# Nanobody design against a bacterial polymerase beta nucleotidyltransferase domain-containing protein

A site that sets arginines, lysines and a glutamate beside a small nonpolar patch poses a mixed chemical problem: a binder must accommodate charged groups that are comfortable in water while fitting against alanine and leucine. Here that site lies on helices and an adjoining loop of a bacterial polymerase beta nucleotidyltransferase domain-containing protein, and the binder is a 115-residue nanobody. All structures and binding effects below are computed, not measured.

Target sequence: MSSFADQRKKRLRTELDRLVERLVALYQPERVIVFGSLAHDQVGDWSDLDIAVIKQTNLPFLDRLLEVSLLVKPKVAADIVVYTPQEYKDMKQDGGSFVDEIERGRVVYDAERASVA

Starting nanobody: QVQLQESGGGLVQAGGSLRLSCAVSGITVPIDAFYWYRQAPGKQRELVAIIDDDIPIYYADSAKGRFTISRDNTKNTVYLQMDNLKPEDTAVYYCNADTEDDHYWGQGTQVTVSS

Numbering runs sequentially along each chain, without an antibody scheme. Each trial makes one or more replacements in the incumbent, the best nanobody so far.

Trial 1. D101N replaces a CDR3 aspartate that only grazes target Arg11. For this variant, predicted affinity holds about steady, and the starting design remains the incumbent. Asn101 grazes the same arginine, which suggests that charge matters little at so marginal a contact.

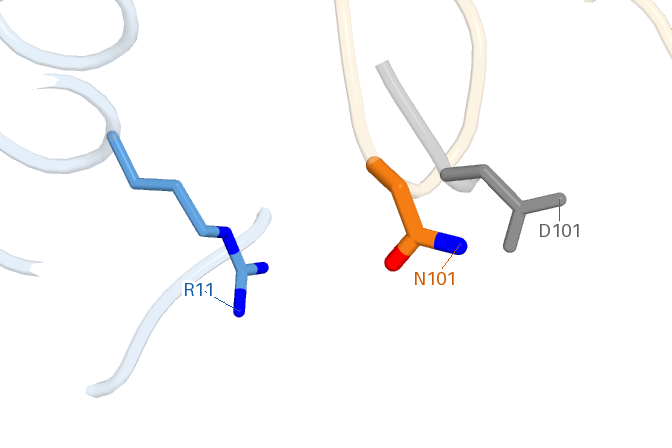
D101N near target Arg11, with the old side chain gray, the new one orange and target residues blue. Here and below, any dashes link polar atoms that lie close in one sampled model; the text counts only contacts that most of the models share.

Trial 2. I55L alters a CDR2 isoleucine that rests against target Leu26. Given I55L, the variant is expected to fall short of the incumbent in binding. No reliable bound arrangement emerges. The two side chains are similarly nonpolar, so leucine's different branching may suit this loop less well.

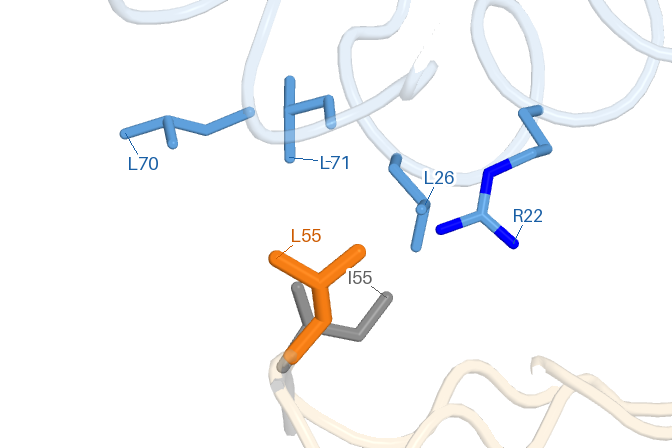
I55L with target Arg22, Leu26, Leu70 and Leu71.

Trial 3. Y58M+D98E changes a CDR2 tyrosine lying on target Ala25 and Leu26, and a CDR3 aspartate salt-bridged to target Arg18 and Lys75. The pair likely disfavors complex formation. The variant cannot be placed with confidence, and either the missing ring or the longer acid could be responsible.

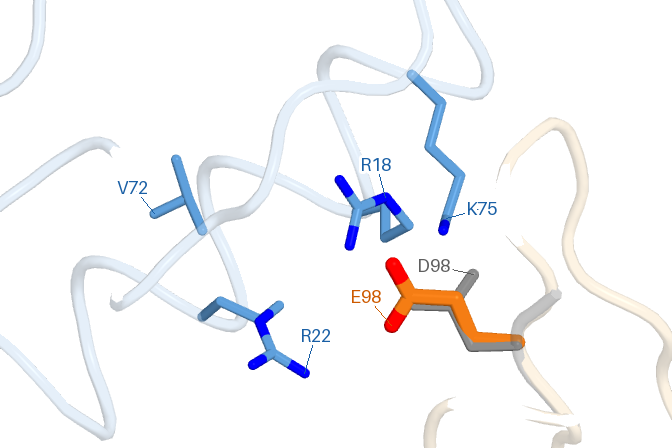
D98E laid onto the earlier design's pose, with target Arg18, Arg22, Val72 and Lys75.

Trial 4. Y58S changes only the tyrosine that covers target Ala25 and Leu26. As a result, predicted affinity is lost relative to the incumbent. The bound geometry is uncertain, but a small polar serine probably cannot cover this nonpolar patch as a ring does.

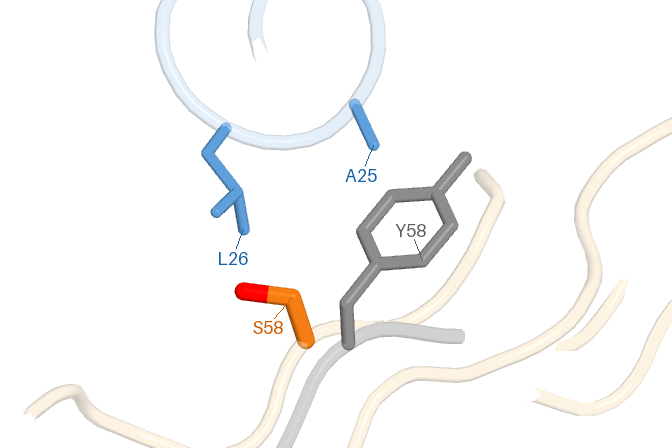
Y58S beside target Ala25 and Leu26.

Trial 5. D32S replaces a CDR1 aspartate that forms a salt bridge with target Lys75. For the D32S variant, computed affinity declines. No dependable complex is found. Serine cannot supply the negative charge, so the ion pair plausibly helps hold the starting design in place.

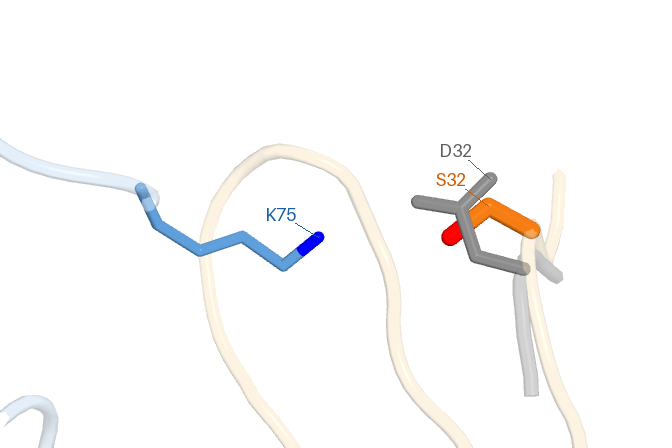
D32S beside target Lys75.

Trial 6. H103Q exchanges a CDR3 histidine that sits against target Thr14. With H103Q, the variant is expected to surpass the incumbent in binding, and the replacement is carried forward. Gln103 lies against target Arg18 instead. A flexible, neutral amide may fit alongside that long side chain better than a rigid ring.

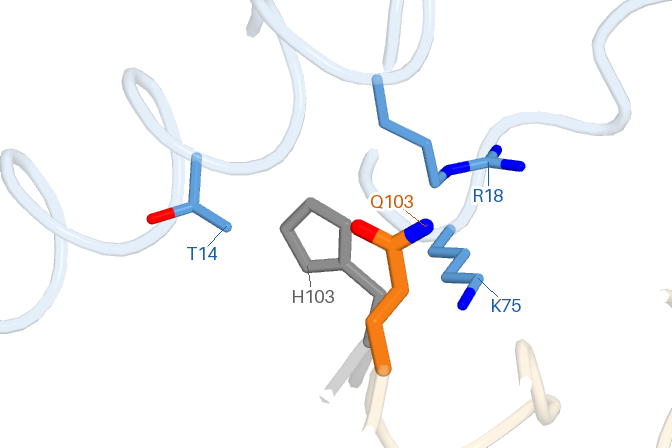
H103Q with target Thr14, Arg18 and Lys75.

Trial 7. D54E lengthens a CDR2 aspartate that leans on target Lys73 and pairs with its charge. D54E likely leaves complex formation about unaffected, and it is not kept. Glu54 retains the salt bridge, presumably because the flexible lysine accommodates either length of acid.

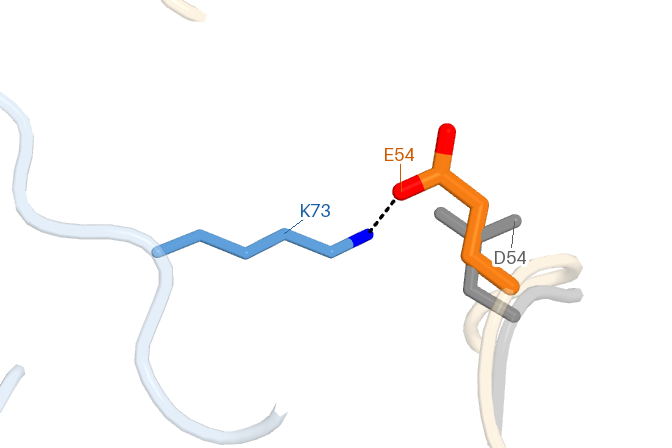
D54E beside target Lys73.

Trial 8. D98R reverses the charge of the CDR3 residue that bridges target Arg18 and Lys75. As a result, a great deal of predicted affinity is lost. The nanobody has no convincing placement. The likely cause is a bulky cation set between two positive groups where an acid previously attracted both.

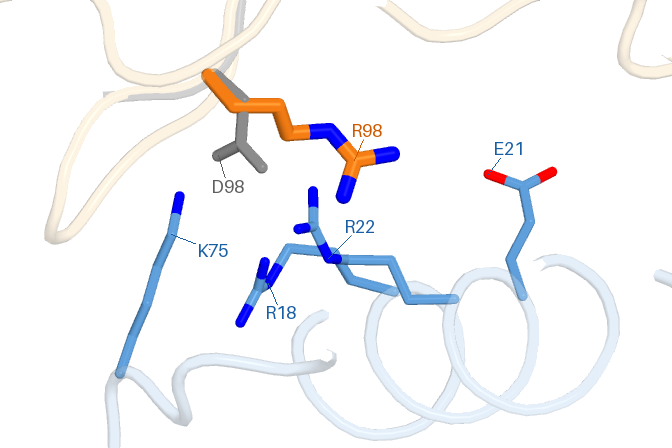
D98R laid onto the earlier design's pose, with target Arg18, Glu21, Arg22 and Lys75.

Trial 9. Y35P replaces a CDR1 tyrosine that hydrogen-bonds to target Arg22. For this variant, modelled affinity declines. The nanobody sits differently on the target, and Pro35 makes no consistent contact. Proline lacks both ring and hydroxyl, and may also distort the local backbone.

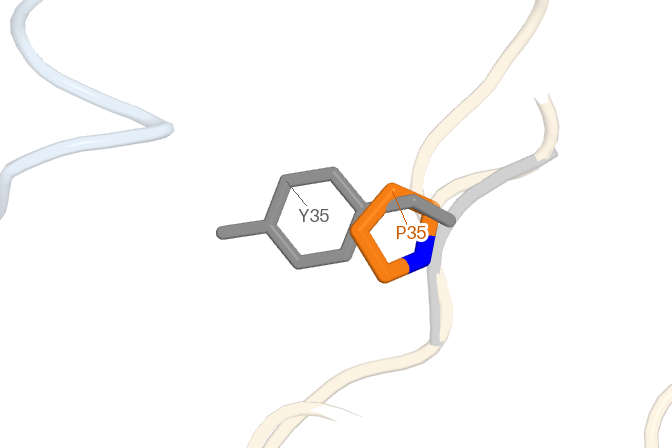
Y35P, with the old binder laid onto the new pose and no target residue near enough to draw.

Trial 10. D54Y+Q103E changes the CDR2 aspartate paired with target Lys73 and the CDR3 glutamine resting on target Arg18. Given both, the variant is expected to fall far short of the incumbent in binding. Its position on the target is unresolved. The lost ion pair, the added bulk or the new acid could each contribute.

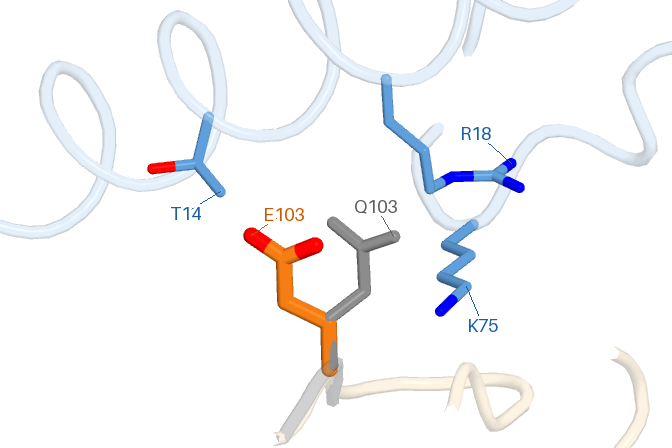
Q103E laid onto the earlier design's pose, with target Thr14, Arg18 and Lys75.

Trial 11. I55G removes the CDR2 side chain that rests against target Leu26. I55G likely favors complex formation, and it joins H103Q in the incumbent. Gly55 has no lasting target contact, but the binder's neighboring Pro56 now meets Leu26. Glycine may give the loop the room or flexibility to bring proline in, which leucine at this position would not offer.

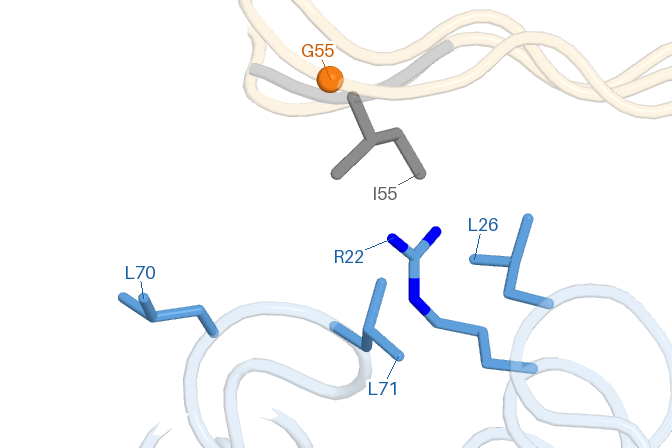
I55G with target Arg22, Leu26, Leu70 and Leu71.

Trial 12. Y35E+D53S replaces the tyrosine hydrogen-bonded to target Arg22 and a CDR2 aspartate with no regular target partner. As a result, much computed affinity is lost. No trustworthy complex emerges. Glutamate may be a poor stand-in for the ring even beside an arginine, although the effect of D53S cannot be separated.

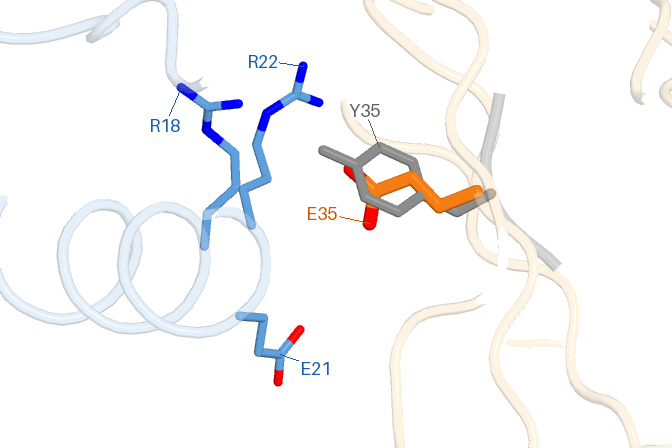
Y35E with target Arg18, Glu21 and Arg22.

Trial 13. Y35F+E100Y alters the same tyrosine at target Arg22, along with a CDR3 glutamate that just brushes target Lys75. For this variant, predicted affinity declines sharply. Its contacts cannot be assigned reliably. Phenylalanine lacks the hydroxyl, so a lost hydrogen bond is plausible, but the new ring at binder position 100 could also be responsible.

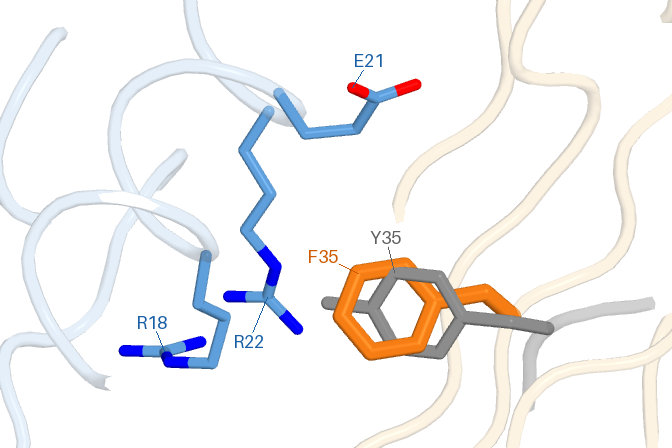
Y35F with target Arg18, Glu21 and Arg22.

Trial 14. T99E+Q103Y changes a CDR3 threonine with a backbone hydrogen bond to target Lys75, and the glutamine against target Arg18. With this pair, the variant is expected to bind less well than the incumbent. Glu99 keeps the backbone bond, and Tyr103 lies against target Thr14 and Arg18. These contacts do not explain the decline.

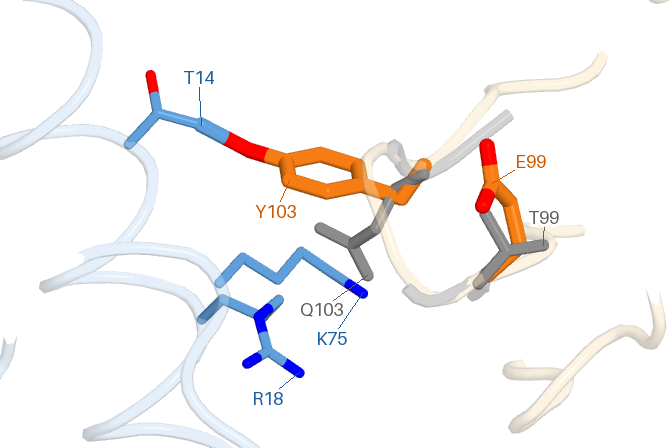
T99E+Q103Y with target Thr14, Arg18 and Lys75.

Trial 15. Q103D puts an acid in place of the glutamine that lies along target Arg18. Q103D likely disfavors complex formation. Asp103 makes no persistent target contact. It may be too short to reach the arginine as glutamine does, so the opposite charges yield no salt bridge.

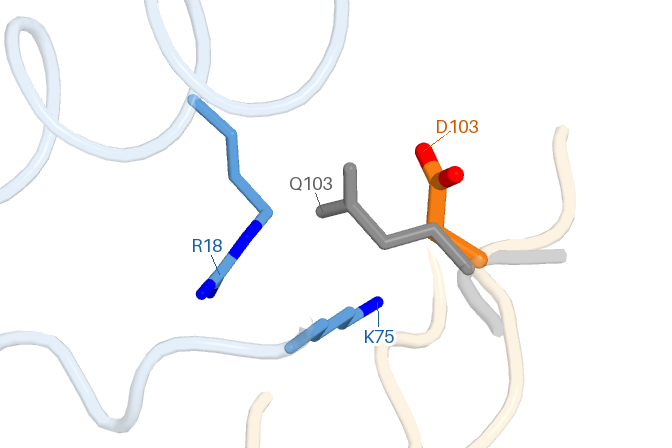
Q103D near target Arg18 and Lys75.

Trial 16. D54N+E100R replaces a CDR2 aspartate that by now only skims target Lys73, and the CDR3 glutamate that brushes target Lys75. As a result, predicted affinity is gained, and both replacements enter the incumbent. Asn54 has no stable target contact, while Arg100 still only brushes Lys75. The contacts do not account for the gain, and neither replacement can be credited alone.

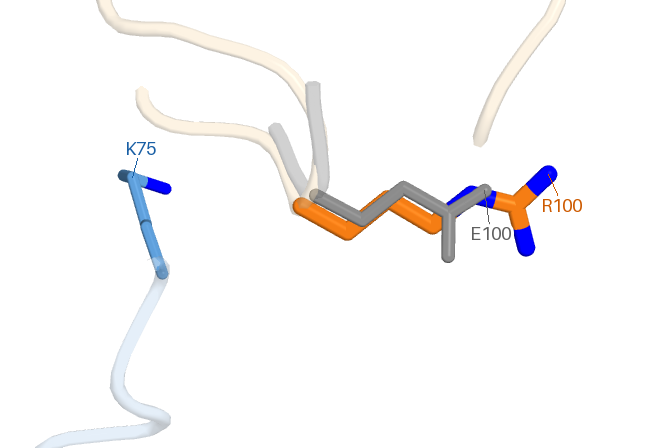
E100R near target Lys75.

Trial 17. Y58R replaces the CDR2 tyrosine, which now rests on target Ala25. For the Y58R variant, modelled affinity declines steeply. No bound orientation is well supported. As with serine, the probable problem is a polar side chain facing a nonpolar spot, here with a charge that is costly to remove from water.

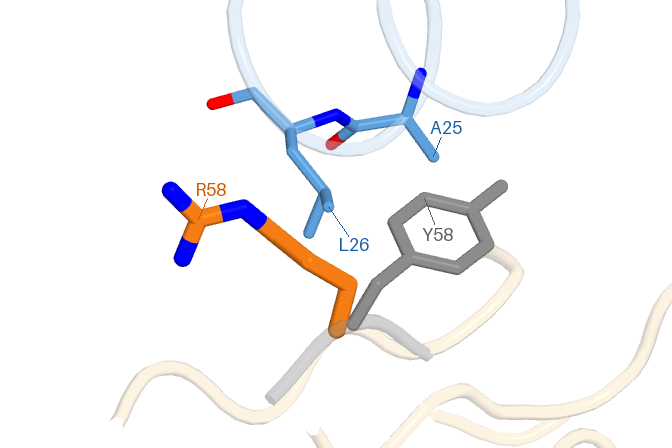
Y58R laid onto the earlier design's pose, with target Ala25 and Leu26.

Trial 18. Q103D is made again, now alongside the binder's Asn54 and Arg100, with Gln103 still against target Arg18. Given Q103D, the variant is expected to fall far short of the incumbent in binding. This time no credible complex forms in the prediction. Loss of the glutamine's packing is again a likely cause, and its cost appears to depend on the surrounding sequence.

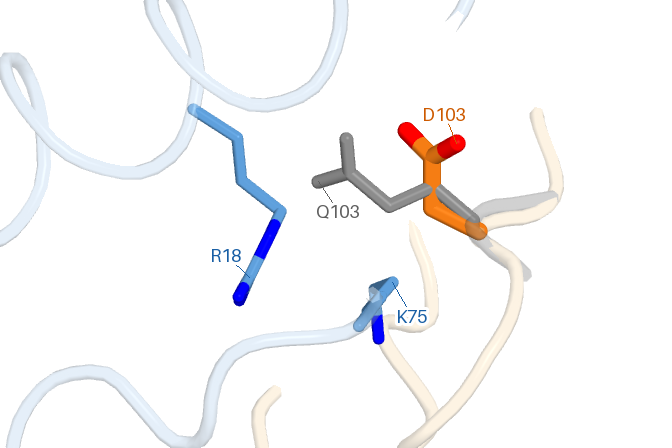
Q103D laid onto the earlier design's pose, with target Arg18 and Lys75.

Trial 19. D52F+D98A replaces the CDR2 aspartate salt-bridged to target Arg22 and the CDR3 aspartate paired with target Arg18 and Lys75. The combination likely disfavors complex formation strongly. The variant's placement is doubtful. Nonpolar side chains would leave those target charges without their acidic partners, though each replacement's share is unknown.

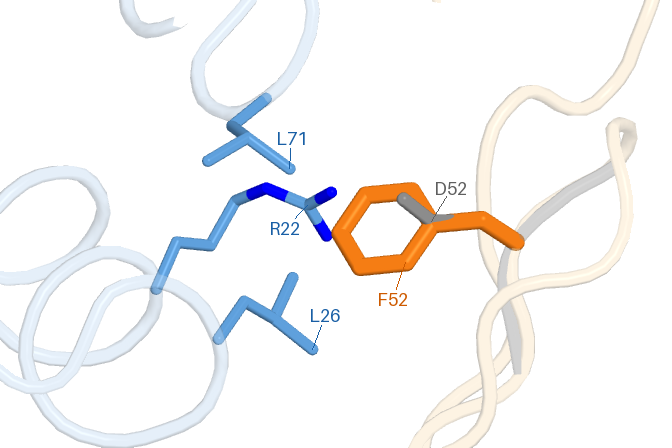
D52F laid onto the earlier design's pose, with target Arg22, Leu26 and Leu71.

The best design overall is the incumbent from trial 16, carrying D54N+I55G+E100R+H103Q. It is predicted to bind far better than the starting nanobody, with moderate confidence in the modelled interface.

Final nanobody: QVQLQESGGGLVQAGGSLRLSCAVSGITVPIDAFYWYRQAPGKQRELVAIIDDNGPIYYADSAKGRFTISRDNTKNTVYLQMDNLKPEDTAVYYCNADTRDDQYWGQGTQVTVSS

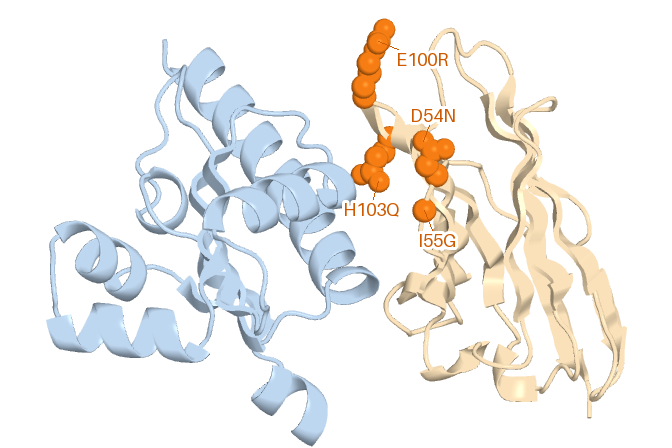
The whole final complex, with the target pale blue, the binder pale orange and side chains that differ from the start as orange spheres.

For this target, the predictions favor acids placed directly against the central positive charges: binder Asp98 at target Arg18 and Lys75, and binder Asp52 at target Arg22, although Asp52 is tested only in a pair. They also favor tyrosine at binder position 35, to hydrogen-bond and pack with target Arg22, and at position 58, to cover target Ala25. Binder Thr99 adds a backbone bond to target Lys75. Framework Tyr37 and Leu47 meet target Glu21 but are never varied. Binder Asp32 appears useful in the starting design, though its salt bridge is not among the final contacts.

Around this core, the predictions favor glycine at binder position 55, with Pro56 against target Leu26, and a neutral glutamine at 103 against target Arg18. Asn54 and Arg100 in the binder are favored as a pair, so a positively charged site does not call for acids everywhere. The changes to avoid, by these predictions, are a positive charge at binder position 58 or 98, loss of either tyrosine at 35 or 58, leucine at 55 and aspartate at 103.